# Fitting a nanobody to an acidic face of a DUF6894 protein

How can a binder cover hydrophobic side chains while satisfying the charged groups around them? That is the problem posed by this site on a DUF6894 domain-containing protein from Phyllobacteriaceae, where isoleucines and aromatic rings on the strands lie beside a helix rich in glutamate and aspartate. All structures here are computed, and each outcome reflects a prediction about the interface, not a measured affinity.

Target sequence: MPTFSFMYLDCDDVEQEIKGIEFPTPEAARAEALRSAKDLYDEAVEAGQQPSGWAVRVRDKDGKQICEISFDDVKGMAVASPL

Starting nanobody: EVQLVESGGGLVKPGGSLRLSCAASGFTGKFYYLAWFRQAPGKEREFVSAINYKGRTEYADSVKGRFTISRDNAKNSLYLQMNSLRAEDTAVYYCARIDGFVSFEYLGTYAYWGQGTLVTVSS

This is the structural model for those sequences.
Amino acid sequence: MPTFSFMYLDCDDVEQEIKGIEFPTPEAARAEALRSAKDLYDEAVEAGQQPSGWAVRVRDKDGKQICEISFDDVKGMAVASPL
Amino acid sequence: EVQLVESGGGLVKPGGSLRLSCAASGFTGKFYYLAWFRQAPGKEREFVSAINYKGRTEYADSVKGRFTISRDNAKNSLYLQMNSLRAEDTAVYYCARIDGFVSFEYLGTYAYWGQGTLVTVSS
Repeated sequence: MPTFSFMYLDCDDVEQEIKGIEFPTPEAARAEALRSAKDLYDEAVEAGQQPSGWAVRVRDKDGKQICEISFDDVKGMAVASPL
Repeated sequence: EVQLVESGGGLVKPGGSLRLSCAASGFTGKFYYLAWFRQAPGKEREFVSAINYKGRTEYADSVKGRFTISRDNAKNSLYLQMNSLRAEDTAVYYCARIDGFVSFEYLGTYAYWGQGTLVTVSS
């Protein structure tokens, strides 16, 4: 199964990186990145923060960028449960 | 480096209560879930409950209203209060840490697991 890395960014600084996450397709990884970014956005706004520099970036095992999702991309989206 | 150690399992009669604890140490990631999973004999490991880094909780439908997850950040501890226990709650209960926000169906080898604590609900 293909593996991907997720990076949680603050103004291009990597706050956290998780490697080796298995998804059946890049599309599944992108869908999870959207859900992840929405969670991060909602958590930041609830805490009174301005999350304009935050993003979720996904790369495949070879370092090819699959997507980068900013908070502006997820405003108004519904949040899916991690279940 | 990350260690998760469960405790509090035991034998209890139906309708009884137990409180599970998990001592968690050695982790540094900012975004995460702490979770309880369980595995009954002959069955696959199943989700029970989770709490994220900000305290938002999730529960499997089979335990809603009976189980309560909580944590103590000062003690680096995770708890599961189990009330109104039933025979079908008999399982080995596992503490887990899941980094980031990835859905639990994609856990793979990056999740961290404790060794488990046995809960037996029997007359």

Residues are numbered sequentially along each chain, not by an antibody scheme. At the start, the nanobody's CDR3 loop spans the target's strands, helix and C-terminal tail, while CDR1 meets mainly the strands and CDR2 faces the helix. Each trial mutates the nanobody and compares it with the reference, the best design so far.

## CDR3 against the strands

We begin with D99S, which replaces a CDR3 aspartate resting against target I18. The mutation is predicted to be unfavorable for binding, and the starting design remains the reference. The variant cannot be placed reliably on the target, so there are no contacts to explain the loss.

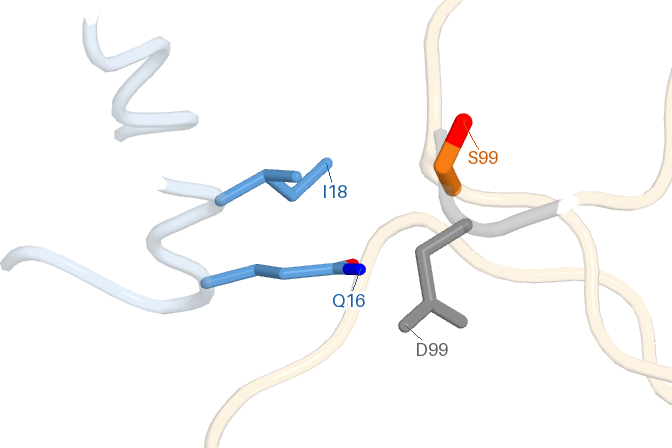
D99S near target Q16 and I18, with the old side chain in gray, the new one in orange and target residues in blue. The close-ups each come from a single predicted structure, whose polar contacts are dashed; the text goes by what most predictions agree on, which may be fewer bonds.

Y110N exchanges a tyrosine lying across target I18 and I21 for a small amide. Predicted affinity rises sharply relative to the reference, and Y110N is carried forward. N110 keeps the contact with target I18. Elsewhere, binder T109 gains a hydrogen bond to the backbone of target K19 and binder F101 reaches target E43, although binder S103 loses a hydrogen bond to target E32. Removing the ring may let the loop settle more comfortably against the strand.

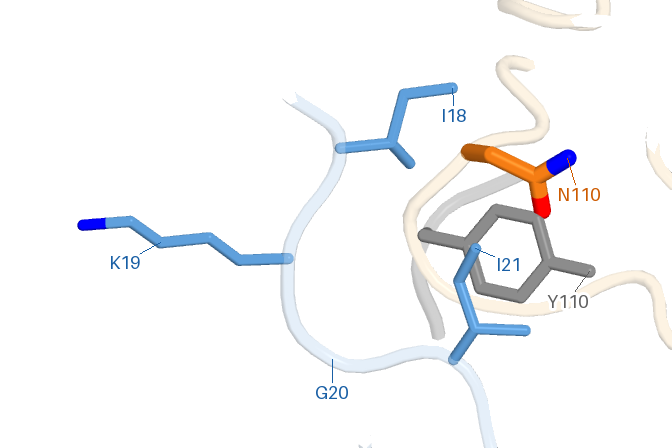
Y110N beside target I18, K19, G20 and I21.

N110L turns that asparagine, which touches target I18, into a hydrophobic residue of similar size. Predicted affinity goes down steeply, and N110 stays. No dependable model of the complex emerges, but the similarity in size suggests that polarity matters here, despite the target isoleucines nearby.

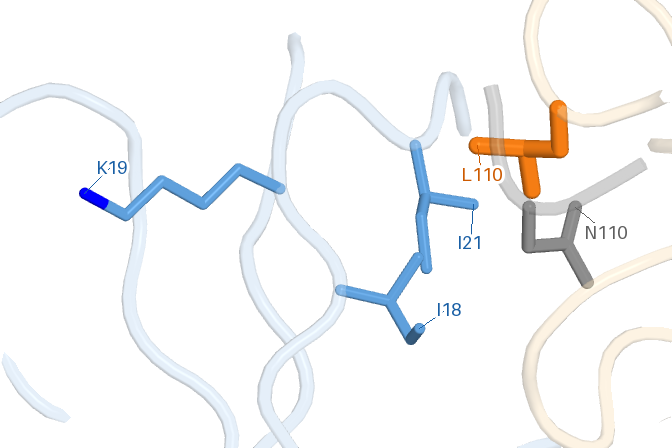
N110L beside target I18, K19 and I21.

V102I adds a carbon to a valine nestled among target F6, I21 and E32. The prediction is strongly favorable, and V102I joins Y110N in the reference. Isoleucine keeps those neighbors and also reaches target I18. Binder N110 now touches target I21 and binder E58 meets target P82, while a hydrogen bond from binder T109 to the backbone of target G20 is lost. The extra carbon probably fills spare room in a largely hydrophobic pocket while preserving valine's branched shape.

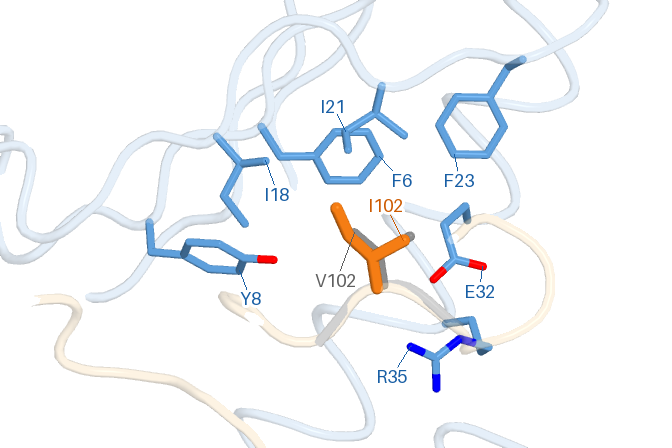
V102I among target F6, Y8, I18, I21, F23, E32 and R35.

## CDR3 at the target's tail

F104Y adds a hydroxyl to a ring that lies against target P82 and L83, at a position whose backbone hydrogen-bonds to that of P82. Modelled affinity falls far below that of the reference, so F104 is kept. The tyrosine has no stable contact with the target, and binder Y33 and F47 lose their hold on target P82 and L83, respectively. A hydroxyl is costly to bury without a partner, which may be why this nonpolar cluster comes apart.

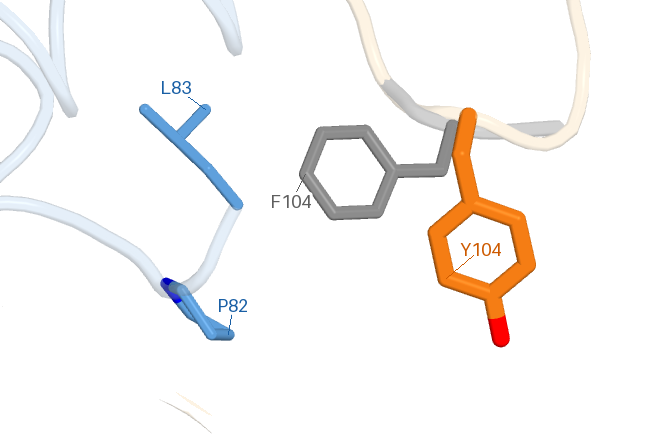
F104Y next to target P82 and L83.

F104W offers the same proline and leucine a larger ring system in place of phenylalanine. Predicted affinity goes down, and the reference is unchanged. Tryptophan also finds no lasting contact, and binder Y33 loses both target D39 and P82. Taken with the tyrosine result, this suggests that the tail needs phenylalanine's particular size and nonpolar edge, so aromatic residues are not interchangeable here.

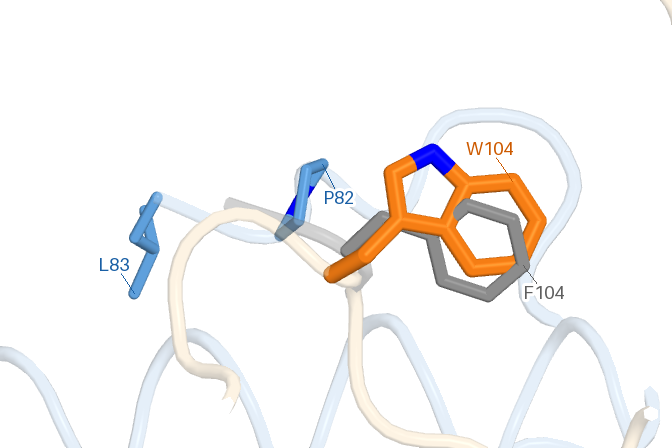
F104W next to target P82 and L83.

## CDR3 around target I18

D99N removes the charge from the aspartate beside target I18 while nearly preserving its shape. The computed effect is unfavorable, and D99 stays. Asparagine still touches target I18, but binder I102 no longer does, and binder S103 trades its hydrogen bond to the backbone of target P82 for one to target E32. Since serine and asparagine both fall short, the carboxylate may help organize the loop, even without a salt bridge to the target.

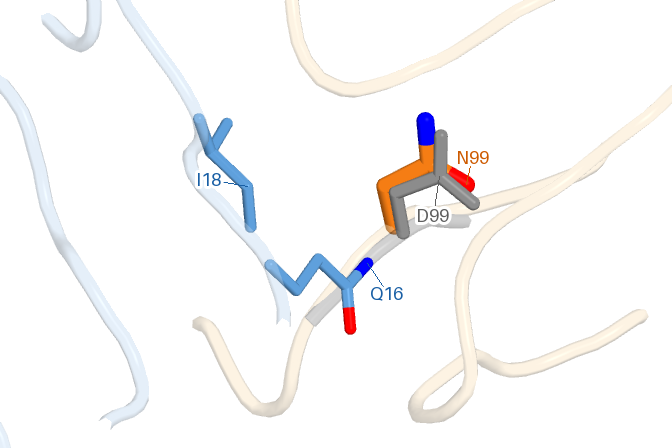
D99N near target Q16 and I18.

I102W puts the largest side chain where isoleucine meets target F6, I18, I21 and E32. Relative to the reference, expected affinity falls a long way, and I102 is retained. Tryptophan gains target Y8 and a backbone hydrogen bond with target R35 but gives up target F6, while binder Y33 loses target D39 and P82. A pocket that welcomes one extra carbon apparently cannot take an indole without displacing other parts of the binder.

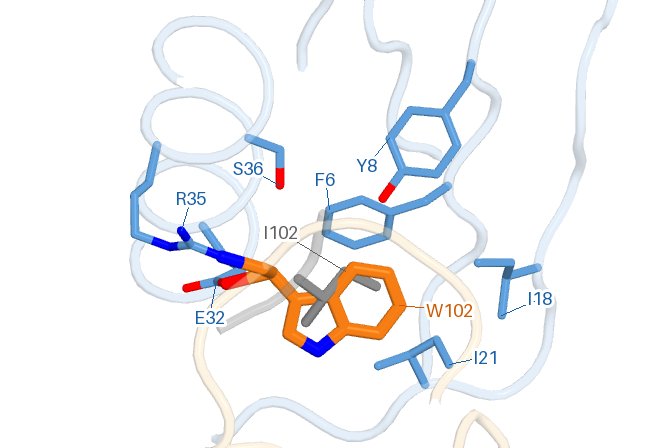
I102W among target F6, Y8, I18, I21, E32, R35 and S36.

## CDR1 and the neighboring stretch of CDR3

G29M gives a long side chain to a CDR1 glycine that only grazes target Q16. Predicted affinity goes down sharply, and the glycine stays. The variant has no trustworthy bound structure, so the cause is uncertain. Glycine permits backbone angles that other residues resist, and CDR1 may rely on that freedom.

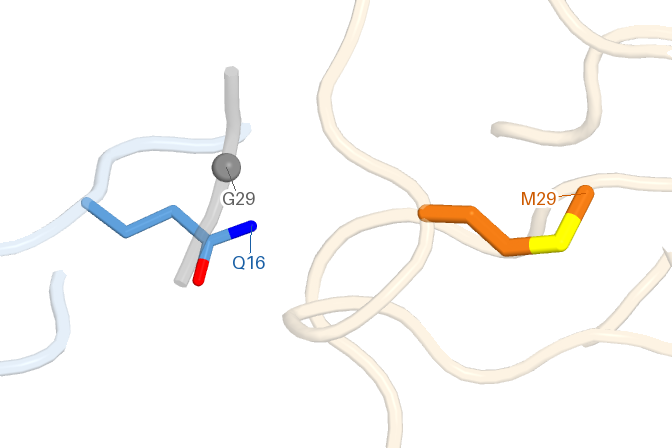
G29M near target Q16, with the variant laid onto the reference's pose.

Y33V shortens a tyrosine that hydrogen-bonds to target D39 and leans on target P82, linking helix and tail. The mutation is predicted to be highly unfavorable and is dropped. Valine makes no persistent contact, and the losses spread: binder E58 leaves target P82, binder I102 leaves target I18, and binder F101 loses its backbone hydrogen bond with target R35. Valine presumably lacks both the reach and the hydroxyl to form the link.

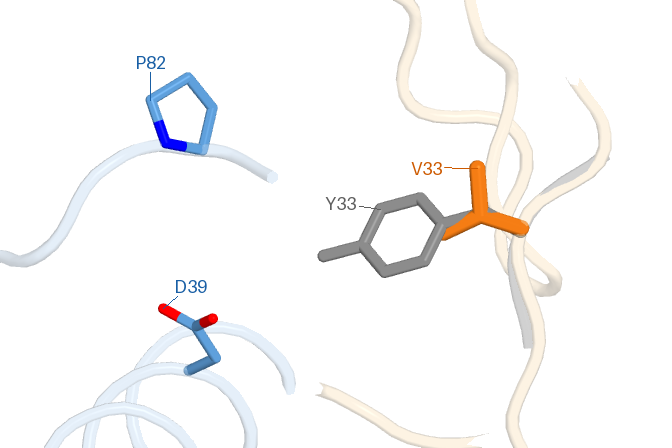
Y33V with target D39 and P82.

G100Q places an amide side chain on a CDR3 glycine that lightly brushes target Y8, Q16 and I18. Computed affinity falls far short of the reference, which keeps G100. No reliable arrangement of the two proteins is found. One possibility is that the loop passes too close to the target to leave room for glutamine.

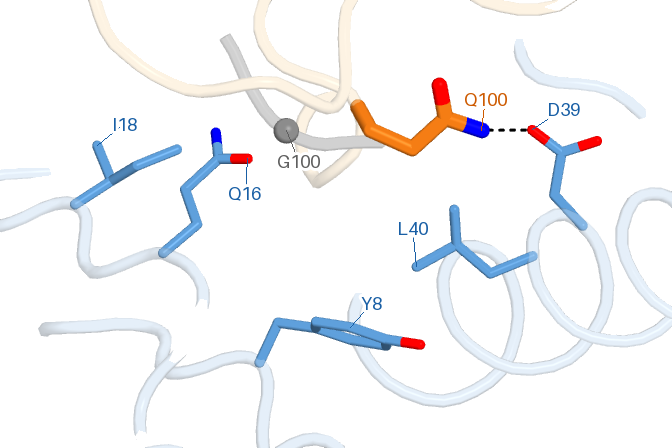
G100Q among target Y8, Q16, I18, D39 and L40.

## CDR2 between tail and helix

E58Y replaces a glutamate that touches target P82 with an aromatic residue. Predicted affinity stays about the same, so the reference keeps E58. Tyrosine also rests on the proline. Binder S103 gains hydrogen bonds to target E32 and R35, while binder I102 loses contact with target I18, I21 and E32, and these shifts may roughly cancel.

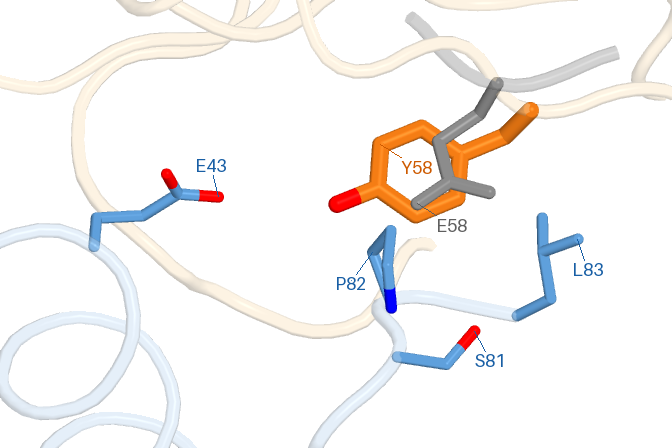
E58Y with target E43, S81, P82 and L83.

N52A removes an amide that hydrogen-bonds to target E43 on the helix. The predicted effect is favorable, and N52A enters the reference alongside V102I and Y110N. Alanine now sits against target E43. Binder Y53 gains contact with target L40 and a hydrogen bond to target Q49, and the backbone of binder K54 bonds to target E43, although binder F101 loses its packing against target S36. The smaller residue probably lets CDR2 approach the helix, so that its backbone can satisfy the carboxylate.

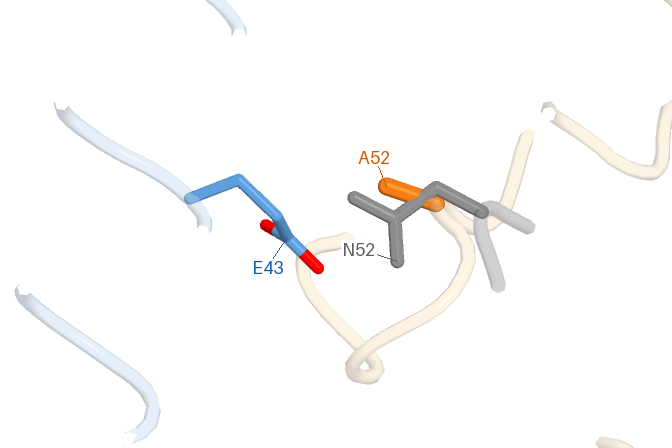
N52A beside target E43.

## CDR3 from strand to tail

N110L is now tried in this updated reference, where the asparagine touches target I21. Modelled affinity falls, and N110 is kept. Leucine holds the same contact, but binder T109 loses its hydrogen bond to the backbone of target K19, and binder I102 slips off target I18. That hydrogen bond appears when asparagine replaces tyrosine, which supports the idea that a small polar residue here helps position its neighbors.

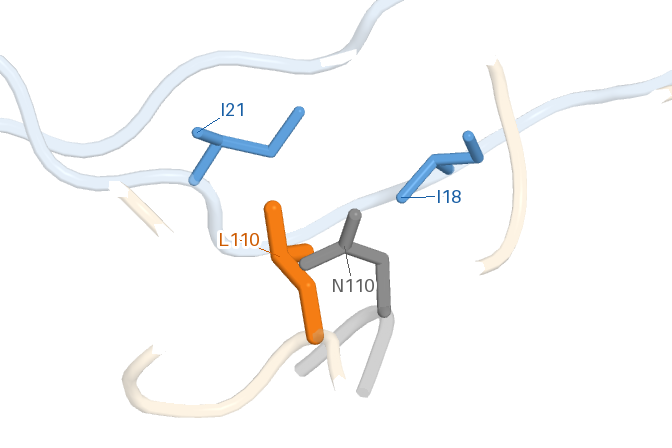
N110L beside target I18 and I21.

F104Y is also repeated with A52 present, altering the ring that rests on target P82 and L83. Predicted affinity goes down steeply, and F104 stays. Tyrosine only skims target L83, and its backbone hydrogen bond with target P82 is gone. The change in CDR2 seems to do nothing to accommodate a hydroxyl at the tail.

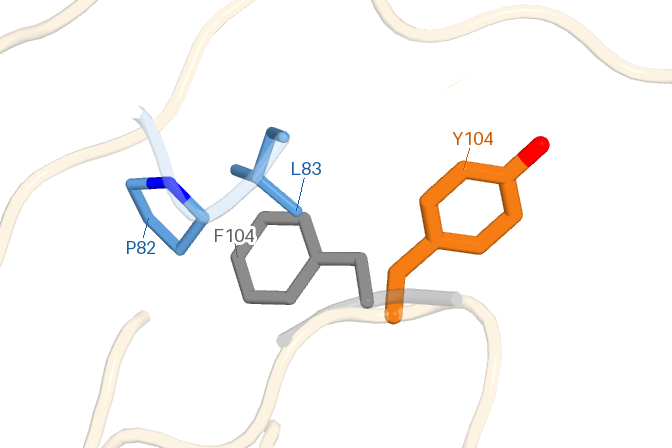
F104Y with target P82 and L83.

S103F enlarges a serine that touches target R35, hydrogen-bonds to the backbone of target P82 and uses its own backbone to bond with target E32. The prediction is strongly unfavorable, and S103 is retained. Phenylalanine keeps the backbone bond and spreads over target E32, R35, A80, S81 and P82, but cannot replace the hydroxyl's hydrogen bond. Binder R56 also loses its salt bridge with target E43, and binder Y53 and K54 let go of target Q49. The ring may act as a wedge, gaining local contact at the expense of CDR2.

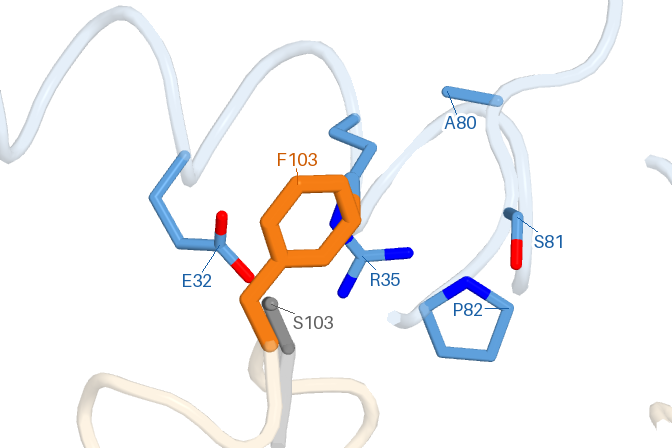
S103F among target E32, R35, A80, S81 and P82.

## Around the helix and adjoining strands

K54R changes a CDR2 lysine that lies against target E43, A47 and Q49 and bonds to E43 through its backbone. Expected affinity falls relative to the reference, so K54 stays. Arginine adds a salt bridge with target E43 and a hydrogen bond to target Q49, but binder Y53 loses its contacts with target L40, E43 and Q49. The arginine appears to compete with its own neighbor, costing more than it adds.

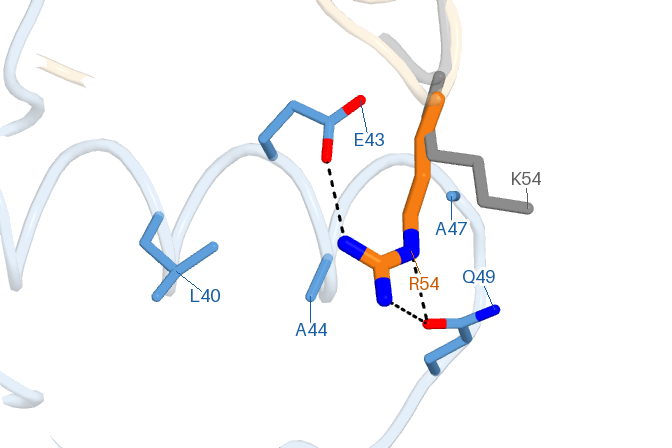
K54R with target L40, E43, A44, A47 and Q49.

G100R introduces a long, positively charged side chain at the glycine in faint contact with target Y8, Q16 and I18. Predicted affinity goes down sharply, and the reference stands. As with glutamine, no credible bound structure is available to inspect. The two results suggest that space or backbone flexibility matters more here than any attraction to the acidic helix.

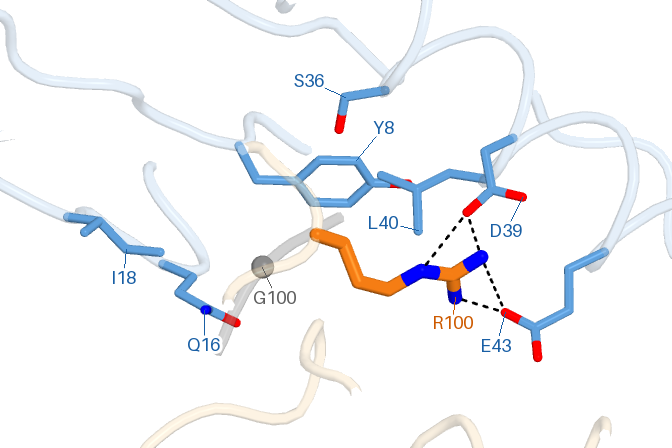
G100R among target Y8, Q16, I18, S36, D39, L40 and E43.

## What this target asks of a binder

The best design overall is N52A+V102I+Y110N. It is predicted to bind far better than the starting nanobody, and its interface is modelled with confidence.

Final sequence: EVQLVESGGGLVKPGGSLRLSCAASGFTGKFYYLAWFRQAPGKEREFVSAIAYKGRTEYADSVKGRFTISRDNAKNSLYLQMNSLRAEDTAVYYCARIDGFISFEYLGTNAYWGQGTLVTVSS

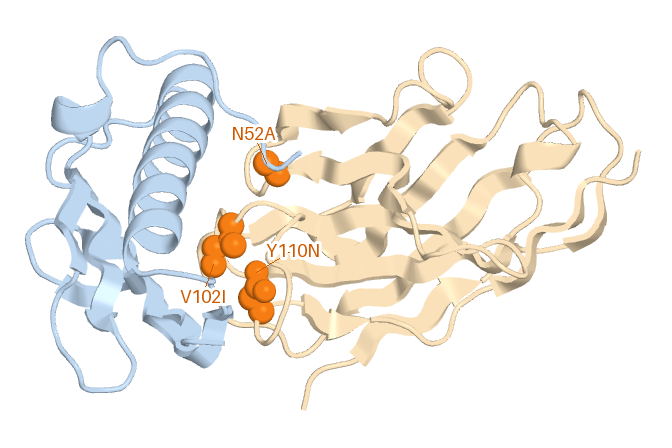
The whole final complex, with the target in pale blue, the binder in pale orange and the side chains of N52A+V102I+Y110N as orange spheres.

The predictions favor a CDR3 with closely fitted hydrophobic side chains. Binder F101 lies along the helix at target D39, L40 and E43. Position 102 does best with isoleucine against target F6, I18 and I21, and position 104 with phenylalanine against target P82 and L83. Around these, small polar residues are preferred: aspartate at 99, serine at 103 and asparagine at 110.

In CDR1, the models favor a tyrosine at 33 linking target D39 and P82, while binder F31 covers target Y8, L40 and W54 and binder K30 pairs with target E15. In CDR2, they favor alanine at 52 and lysine at 54, with the loop's backbone bonding to target E43 and binder R56 pairing with target D39 and E43. Binder position 58 accepts glutamate or tyrosine about equally.

The predictions argue against long side chains at the binder's glycines 29 and 100, large rings at 102 and 103, tyrosine or tryptophan at 104, and leucine or tyrosine at 110. Across this site, they favor side chains that fit their own place while leaving their neighbors' contacts intact.